# Binder swaps against a DUF1311 domain-containing protein

Target, a DUF1311 domain-containing protein: MRLAVLTAAVGLALSGAAAAQDIDFDIQPTLDCIEEAPRSDHRPICVGEAAQACVRRLRGAGPVDISLCMEQETRYWARRMETALDAMEEKAKAADEAFAKTEMAEKVPFELTEDLALMQTAWEDWREKRCAFEAMLHRGTPDASLAAAWCMVRRTGAQALFLERAVAQD

Starting binder: MLREILRVGGFTPDAIDLVVDLLRDAGLTADEVARALDRSGYPQFAAIIRRYRDHFTRLFDEFIRENR

This is the structural model for those sequences.
């Protein structure tokens, strides 16, 4: 669901001629936070730092510009998530090939590749519904698109970091 | 074999003991075992039983038959 699109249209209707400003997005504040995190399980707290820094650099910002900052960090995390998912699929395939050789697989054919696919599909559906709900807590106000965009940053970054940890696990 | 399969599936020792006790004492079906796991605070293990329901049904039936 693309709730941010609907909110951006509302902002445009108010001014009639308003255009989103070009934004200078830099992921480094998020990466710096992650590098300084004391433990790997604390790194998801850092997701969104770059988007917030992007927002602080805006001048005369409306809801469209604020949402663009958040969409840039979401795109960054989506790229990392897809890379980690591809790597996890290869790791899961190898694990399944090894398990298939055991006598236990004749009784219950556990399949990590299917477990991964089921989890990721359920997570994508959950994220859509969660972020729509967070937007609807602000329905009828400009904050609705901001809540949706922020939710997308936070949830996507956390999932990317989780998948990267799963890939790294021995 | 039953205990090892459950361990490979990620069941904790207490959950394994529960499943074995239910099968030995009451001969429960896979769905009944899954419901008991839910009631006992193991929804993640109930989900595994349900995902592989047909396989666990056969495995549980084998265990019950061998342990009469």
């Amino acid at each position: 669901m693309r709730l941010a699109v609907l909110t951006a249209a509302v902002g445009l209707a108010l001014s009639g001629a308003a255009a989103a400003q070009d934004i200078d997005f830099d992921i480094q504040p998020t990466l710096d936070c992650i590098e300084e995190a004391p433990r790997s399980d604390h790194r998801p707290i850092c997701v969104g730092e770059a988007a917030q820094a992007c927002v602080r650099r805006l001048r005369g910002a409306g809801p469209v510009d604020i949402s663009l900052c958040m969409e840039q960090e979401t795109r960054y995390w989506a790229r990392r998530m897809e890379t980690a998912l591809d790597a996890m699929e290869e790791k899961a395939k190898a694990a399944d090939e090894a398990f298939a050789k055991t006598e236990m697989a004749e009784k219950v054919p556990f399949e990590l590749t299917e477990d991964l696919a089921l989890m990721q599909t359920a997570w994508e559906d959950w994220r859509e519904k969660r972020c729509a709900f967070e937007a609807m807590l602000h329905r009828g106000t400009p904050d609705a698109s901001l809540a949706a965009a922020w939710c997308m940053v936070r949830r996507t970054g956390a999932q990317a970091l989780f998948l990267e940890r799963a890939v790294a696990q021995d | 074999m039953l205990r090892e399969i459950l361990r490979v599936g990620g069941f904790t020792p207490d959950a394994i003991d529960l499943v074995v006790d239910l099968l030995r004492d009451a001969g429960l079906t896979a769905d009944e075992v899954a419901r008991a796991l839910d009631r006992s605070g193991y929804p993640q293990f109930a989900a595994i039983i349900r995902r592989y329901r047909d396989h666990f049904t056969r495995l549980f039936d084998e265990f019950i038959r061998e342990n009469r």

Every structure and every effect reported here comes from computation, not measurement.

## 1. H55F

The starting design, our first reference, has no reliable pose, so the partners of H55 in binder helix 5 are unknown. With H55F, predicted binding improves, and this mutant becomes the reference. F55 rests against target K107, V108 and P109. A nonpolar ring probably suits this patch better than the polar ring of histidine.

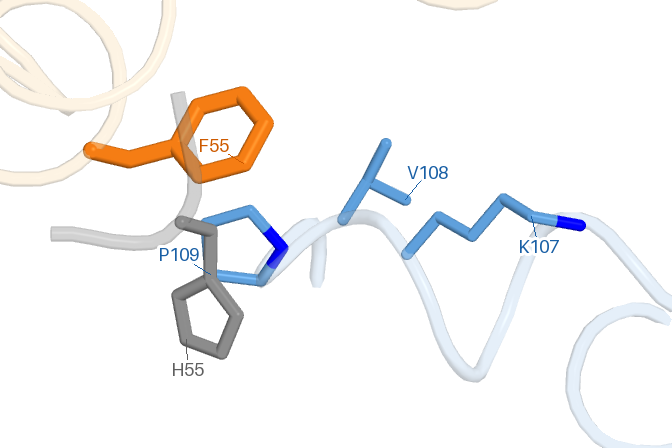
H55F beside target K107, V108 and P109, with the old side chain gray, the new one orange and target residues blue. Dashes in these pictures mark polar contacts in a single prediction; only those that persist from model to model count as bonds in the text.

## 2. R51L

R51, in binder helix 4, forms salt bridges with target E114 and D115 and leans on L118. In our computational screen, R51L is predicted to weaken binding, so the reference stands. No dependable pose emerges. Leucine could still meet L118, but it cannot pair with the two acids, which likely explains the loss.

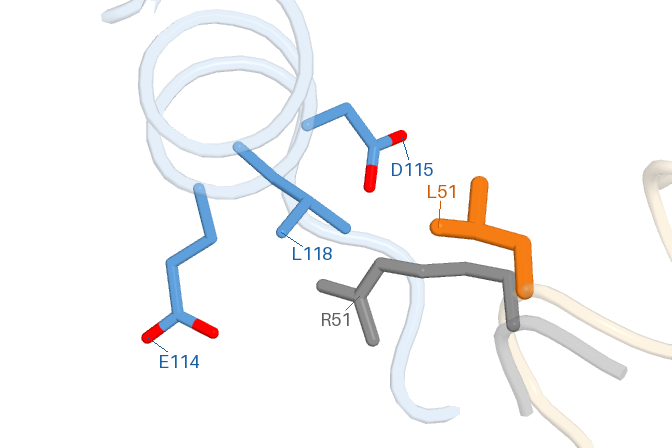
R51L beside target E114, D115 and L118.

## 3. M1W, R51I, F55L, F56M

Binder M1 touches target K107, R51 pairs with the acids, and F55 and F56 cover target K107 through F110. Judged against the reference, this mutant's modelled hold is far looser, and we drop it. Its placement is uncertain. Losing a charge and two interface rings is a plausible cause, though no swap is isolated.

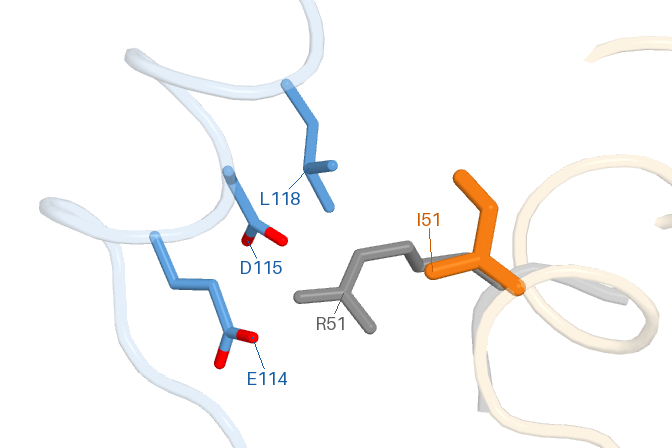
R51I laid onto the earlier pose, with target E114, D115 and L118.

## 4. Y52R

Y52, in a binder loop, lies against target P109 and F110 and hydrogen-bonds to D115 and the E111 backbone. The Y52R mutant's engagement is expected to fade sharply, so Y52 stays. No clear pose remains. Despite the nearby acids, flexible arginine apparently cannot replace a ring that provides both packing and a well-placed hydroxyl.

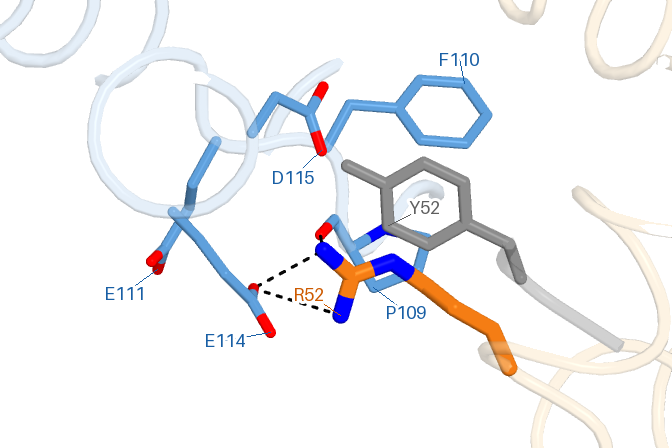
Y52R beside target P109, F110, E111, E114 and D115.

## 5. M1I, I5V, V8L, F55M

In binder helix 1, I5 touches target M104 and V108, and V8 touches target F99, M104 and F110. Binder M1 and F55 both meet target K107. With these swaps, predicted binding suffers badly, and none is kept. The new contacts are unresolved. Reshaping helix 1 while removing the F55 ring may spoil the nonpolar fit.

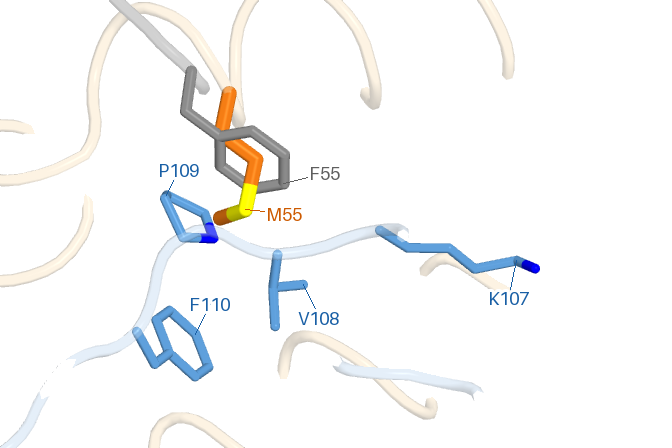
F55M beside target K107, V108, P109 and F110.

## 6. I5F, R51V, Y52L, F55L

Binder I5, Y52 and F55 line the target loop around P109, while R51 reaches target E114 and D115. Our screen predicts much weaker binding for this mutant, and the reference holds. It has no trustworthy pose. These nonpolar replacements cannot make the salt bridges or side-chain hydrogen bonds, which probably contributes.

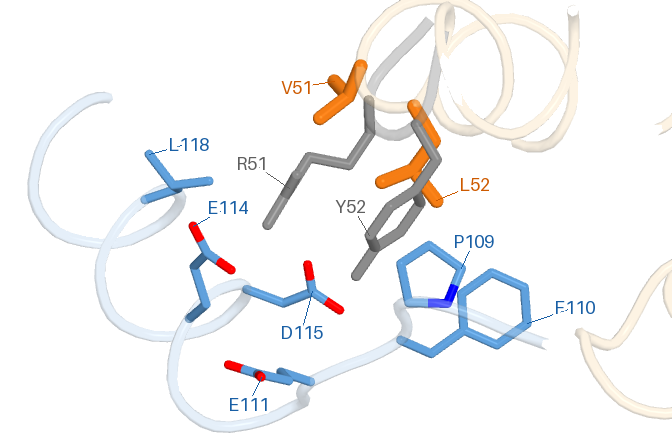
Y52L and R51V laid onto the earlier pose, near target P109, F110, E114 and D115.

## 7. E4V, I5T, F55I, F56Y

Binder E4 and I5 share target M104, while F55 and F56 sit along the target loop. Against the reference, the computed grip is much looser, so we discard the swaps. The binder cannot be placed reliably. Smaller side chains at 5 and 55 may cover target V108 poorly, but the four effects are inseparable.

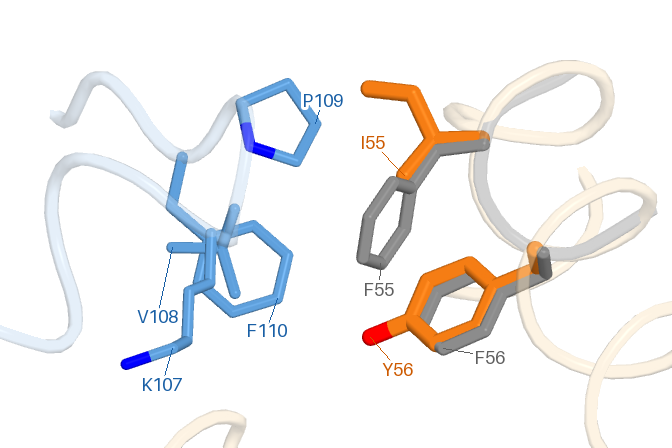
F55I and F56Y laid onto the earlier pose, with target K107 through F110.

## 8. M1Y, I5K, G9S, F56K

Binder M1 meets target K107, and I5 meets target M104 and V108. Binder G9 grazes target F110, which F56 presses against. This mutant's predicted engagement fades steeply, and it is set aside. With no settled pose, we can only suspect that two lysines are costly to bury against a nonpolar surface.

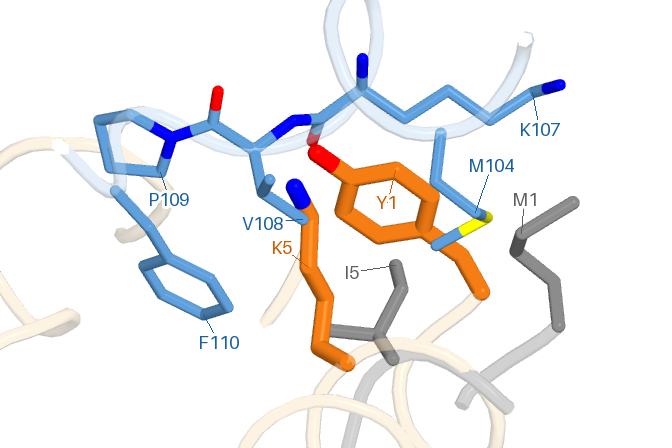
I5K and M1Y laid onto the earlier pose, near target M104, K107 and V108.

## 9. G9A, V19I, R39E, F63Y

G9 in binder helix 1 only brushes target F110. Binder V19, R39 and F63, in helices 2, 3 and 5, have no lasting target contact. Here, predicted binding is essentially unaffected, and the reference stays. Binder A9 and F55 now both rest on target F110, while the other swapped residues remain off the interface. The added packing brings no evident gain in this combination.

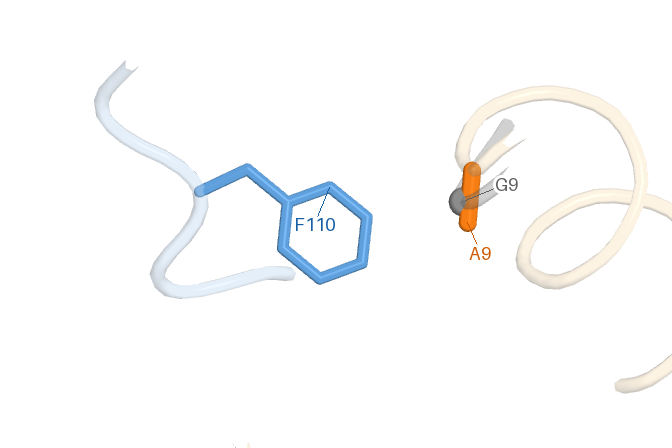
G9A beside target F110.

## 10. E4L, I5Y, V8W, Y52F

Binder E4, I5 and V8 cluster around target M104, and Y52 hydrogen-bonds to target E111 and D115. The screen predicts that these swaps greatly weaken binding, so none carries forward. The pose is undetermined. Large rings may crowd helix 1, and removing the Y52 hydroxyl may add to the cost.

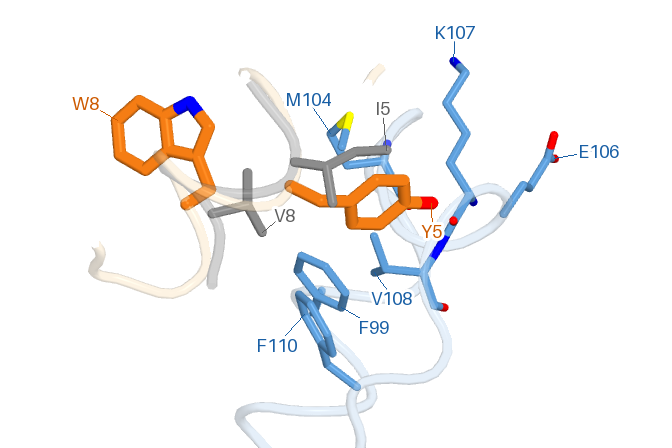
V8W and I5Y laid onto the earlier pose, near target F99, M104, V108 and F110.

## 11. M1H, Y52F, F55L, F56W

Binder M1 touches target K107, while Y52, F55 and F56 surround the target loop. Compared with the reference, the modelled hold is far looser, and we drop the mutant. No convincing pose appears. The missing hydroxyl and the altered shapes at 55 and 56 are all possible causes.

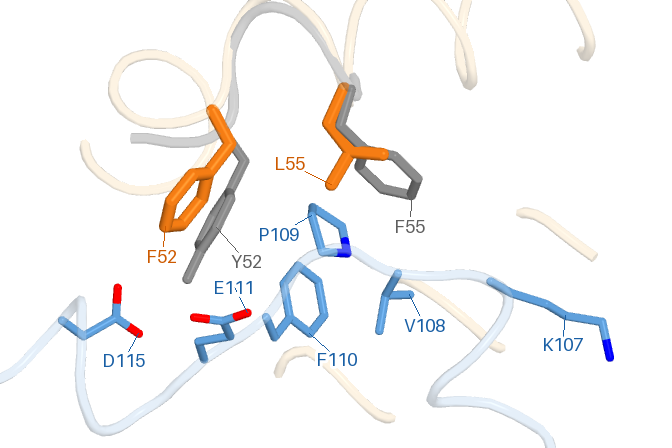
Y52F and F55L laid onto the earlier pose, with target K107 through E111 and D115.

## 12. F55M

Binder F55, which covers target K107, V108 and P109, now changes alone. The F55M mutant's engagement is expected to fade, so F55 stays. Its contacts cannot be assigned. Since methionine and histidine both fall short, the site seems to prefer a side chain that is both flat and nonpolar.

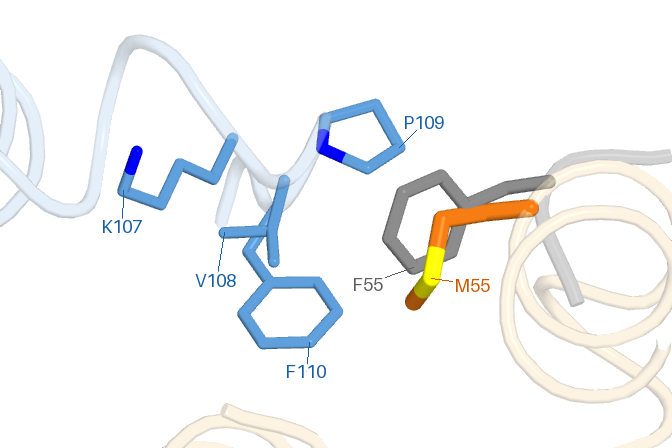
F55M beside target K107, V108, P109 and F110.

## 13. I5W

I5 in binder helix 1 nestles against target M104 and V108. With I5W, computed binding suffers heavily, and we keep isoleucine. The mutant lacks a reliable pose. Tryptophan is probably too bulky here, consistent with the losses in the mixed mutants carrying I5F and I5Y.

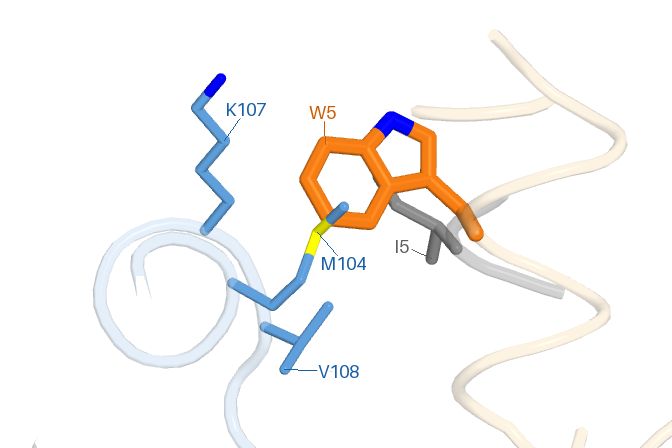
I5W beside target M104, K107 and V108.

## 14. R51K

Binder R51 bridges target E114 and D115 and lies against L118. In our screen, R51K is predicted to strengthen binding, and it becomes the reference.

K51 retains both salt bridges and the L118 contact. Binder I5, T12 and P43 gain contacts with target F110, F162 and W126, respectively. Meanwhile, I5 leaves target M104, and M1 and F55 leave target K107. Lysine's smaller charged group may let the binder settle differently while still satisfying the acids.

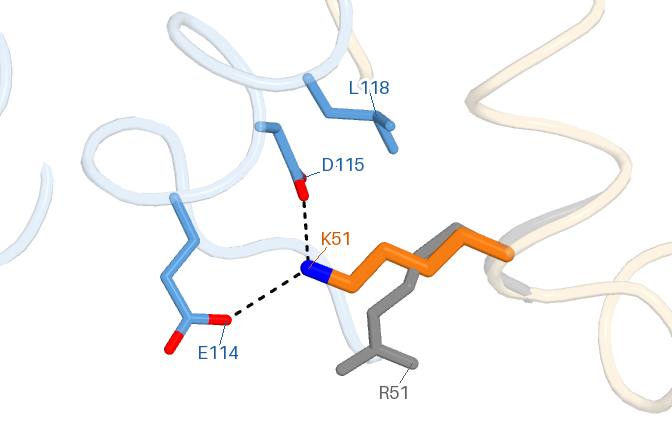
R51K with the old binder laid onto the new pose, beside target E114, D115 and L118.

## 15. E4K, G9S, G10N, A47P

Binder E4 touches target M104, G9 and G10 skim target F110 and M119 respectively, and A47 in helix 4 sits on target L118. Judged against the reference, the predicted hold is much looser, so the swaps are discarded. No firm pose is found. Proline may disrupt helix 4, and the glycine sites may tolerate polar side chains poorly.

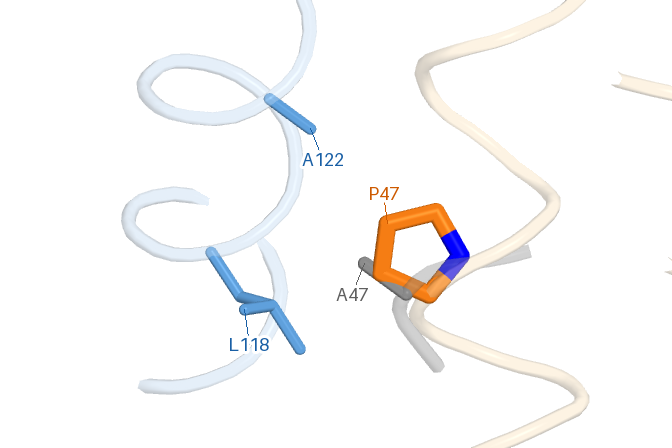
A47P beside target L118 and A122.

## 16. L2I, T12S, G41D, I48V

Binder L2 has no stable target partner. In the binder's loops, T12 rests on target F162 and G41 grazes target W126, while I48 in helix 4 meets target D115 and M119. This mutant's engagement is predicted to intensify, and all four swaps enter the reference.

D41 lies against target W126 and forms salt bridges with R130 and R155. V48 keeps only M119, S12 just brushes F162, and binder V8 loses target M104. The new charge pairing is the likeliest source of the gain, although G41D is not tested alone.

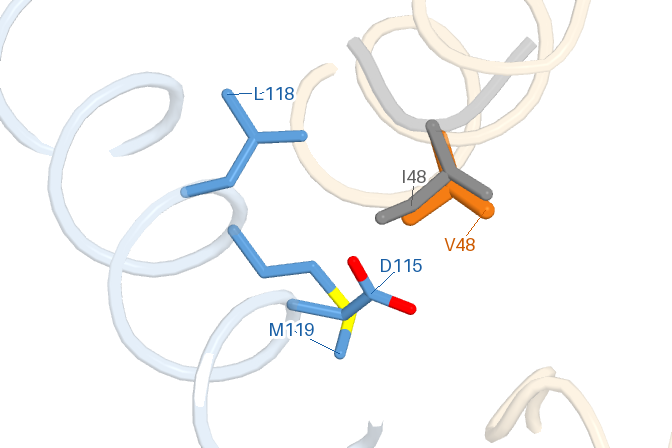
I48V beside target D115, L118 and M119.

## 17. E4K, P43H, A47L, V48L

Binder E4 now only skims target M104. Along helix 4, P43, A47 and V48 meet target W126, L118 and M119, respectively. With these swaps, modelled binding suffers severely, and the reference stands. The placement is unclear. Three larger side chains may push helix 4 away from the target helix it faces.

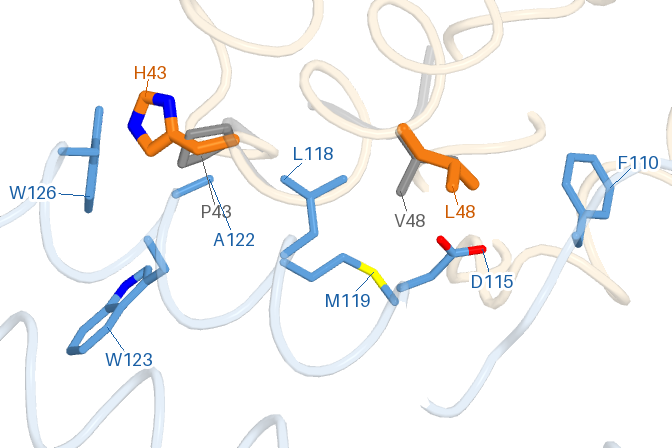
P43H and V48L laid onto the earlier pose, near target L118, M119, W123 and W126.

## 18. G9A, L28K, D38E, Y42L

Binder G9 lightly touches target F110 and L112, and D38 in helix 3 grazes target W126. Binder loop residues L28 and Y42 make no persistent target contact. The screen predicts stronger binding, and this mutant becomes the reference.

A9 settles on target F110, E38 still grazes W126, and K28 and L42 stay off the interface. Binder I5 loses target V108, and Y52 loses a hydrogen bond to the target P109 backbone. Alanine may fill a small gap and steady helix 1, but G9A also appears in the neutral mutant 9, so the contacts do not fully explain the gain.

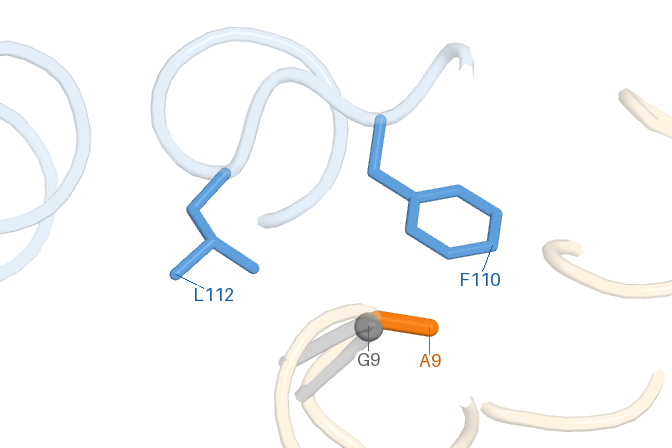
G9A beside target F110 and L112.

## 19. A30F, V48I, K51R, R65E

Binder V48 touches target M119, and K51 pairs with target E114 and D115. A30 and R65, in binder helices 3 and 5, have no regular target partners. Against the reference, the computed hold is far looser, and we drop the mutant.

The pose moves. R51 keeps both salt bridges, but I48 loses M119. Binder E4 and I5 gain target M104, and I5 trades target F110 for V108. Binder S12 leaves target F162, and D41 loses its bridge to target R155. The larger residues at 48 and 51 may displace the binder, though the other swaps could contribute.

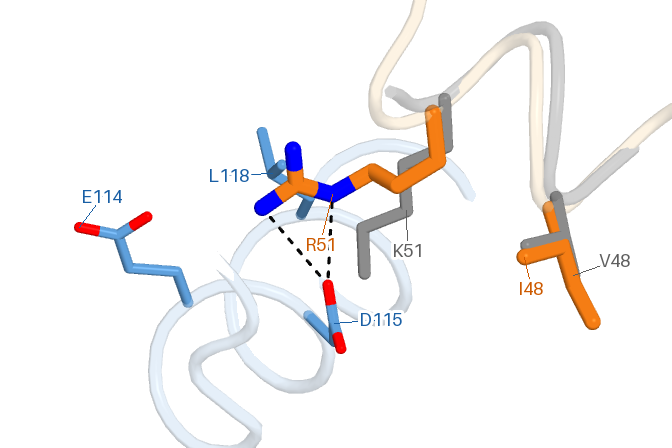
K51R and V48I with the old binder laid onto the new pose, beside target E114, D115 and L118.

## Final design and what the target wants

Mutant 18 is the best overall, with a confidently modelled interface and far better predicted binding than the start. It carries L2I, G9A, T12S, L28K, D38E, G41D, Y42L, I48V, R51K and H55F.

Final binder: MIREILRVAGFSPDAIDLVVDLLRDAGKTADEVARALERSDLPQFAAVIRKYRDFFTRLFDEFIRENR

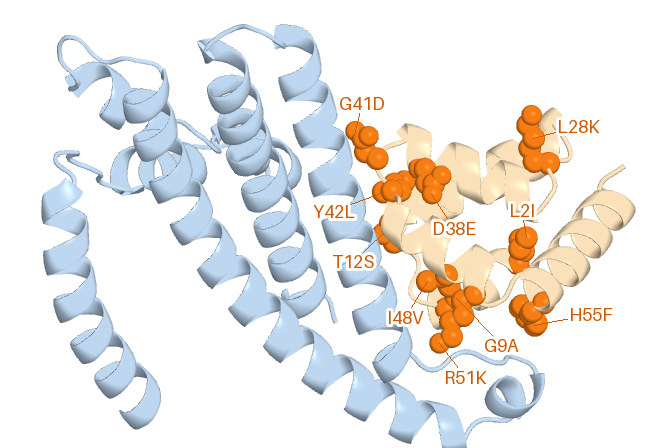
The final complex, with the target pale blue, the binder pale orange and side chains that differ from the start as orange spheres.

The predictions favor aromatic cover for the target's V108 to F110 loop, supplied by binder Y52, F55 and F56, with Y52 also hydrogen-bonding to target D115. Single swaps support tyrosine at 52 and phenylalanine at 55. Modest nonpolar residues complete this patch, with binder I5 and A9 on target F110 and V8 on target F99.

They also favor a positive charge at binder 51, preferably lysine, facing target E114 and D115. Compact binder P43, A47 and V48 fit against target W126, L118 and M119, and acidic D41 pairs with target R155, though these preferences rest on combined swaps. Binder Q44 and F45, never varied, also meet target M119, while F45 and S12 cover target F162.

The predictions disfavor tryptophan at binder 5, an uncharged residue at 51, and losing the rings at 52 or 55. Less directly, they argue against extra bulk or buried charge on the nonpolar face of helix 1, larger side chains at 43, 47 and 48, and proline in the middle of helix 4.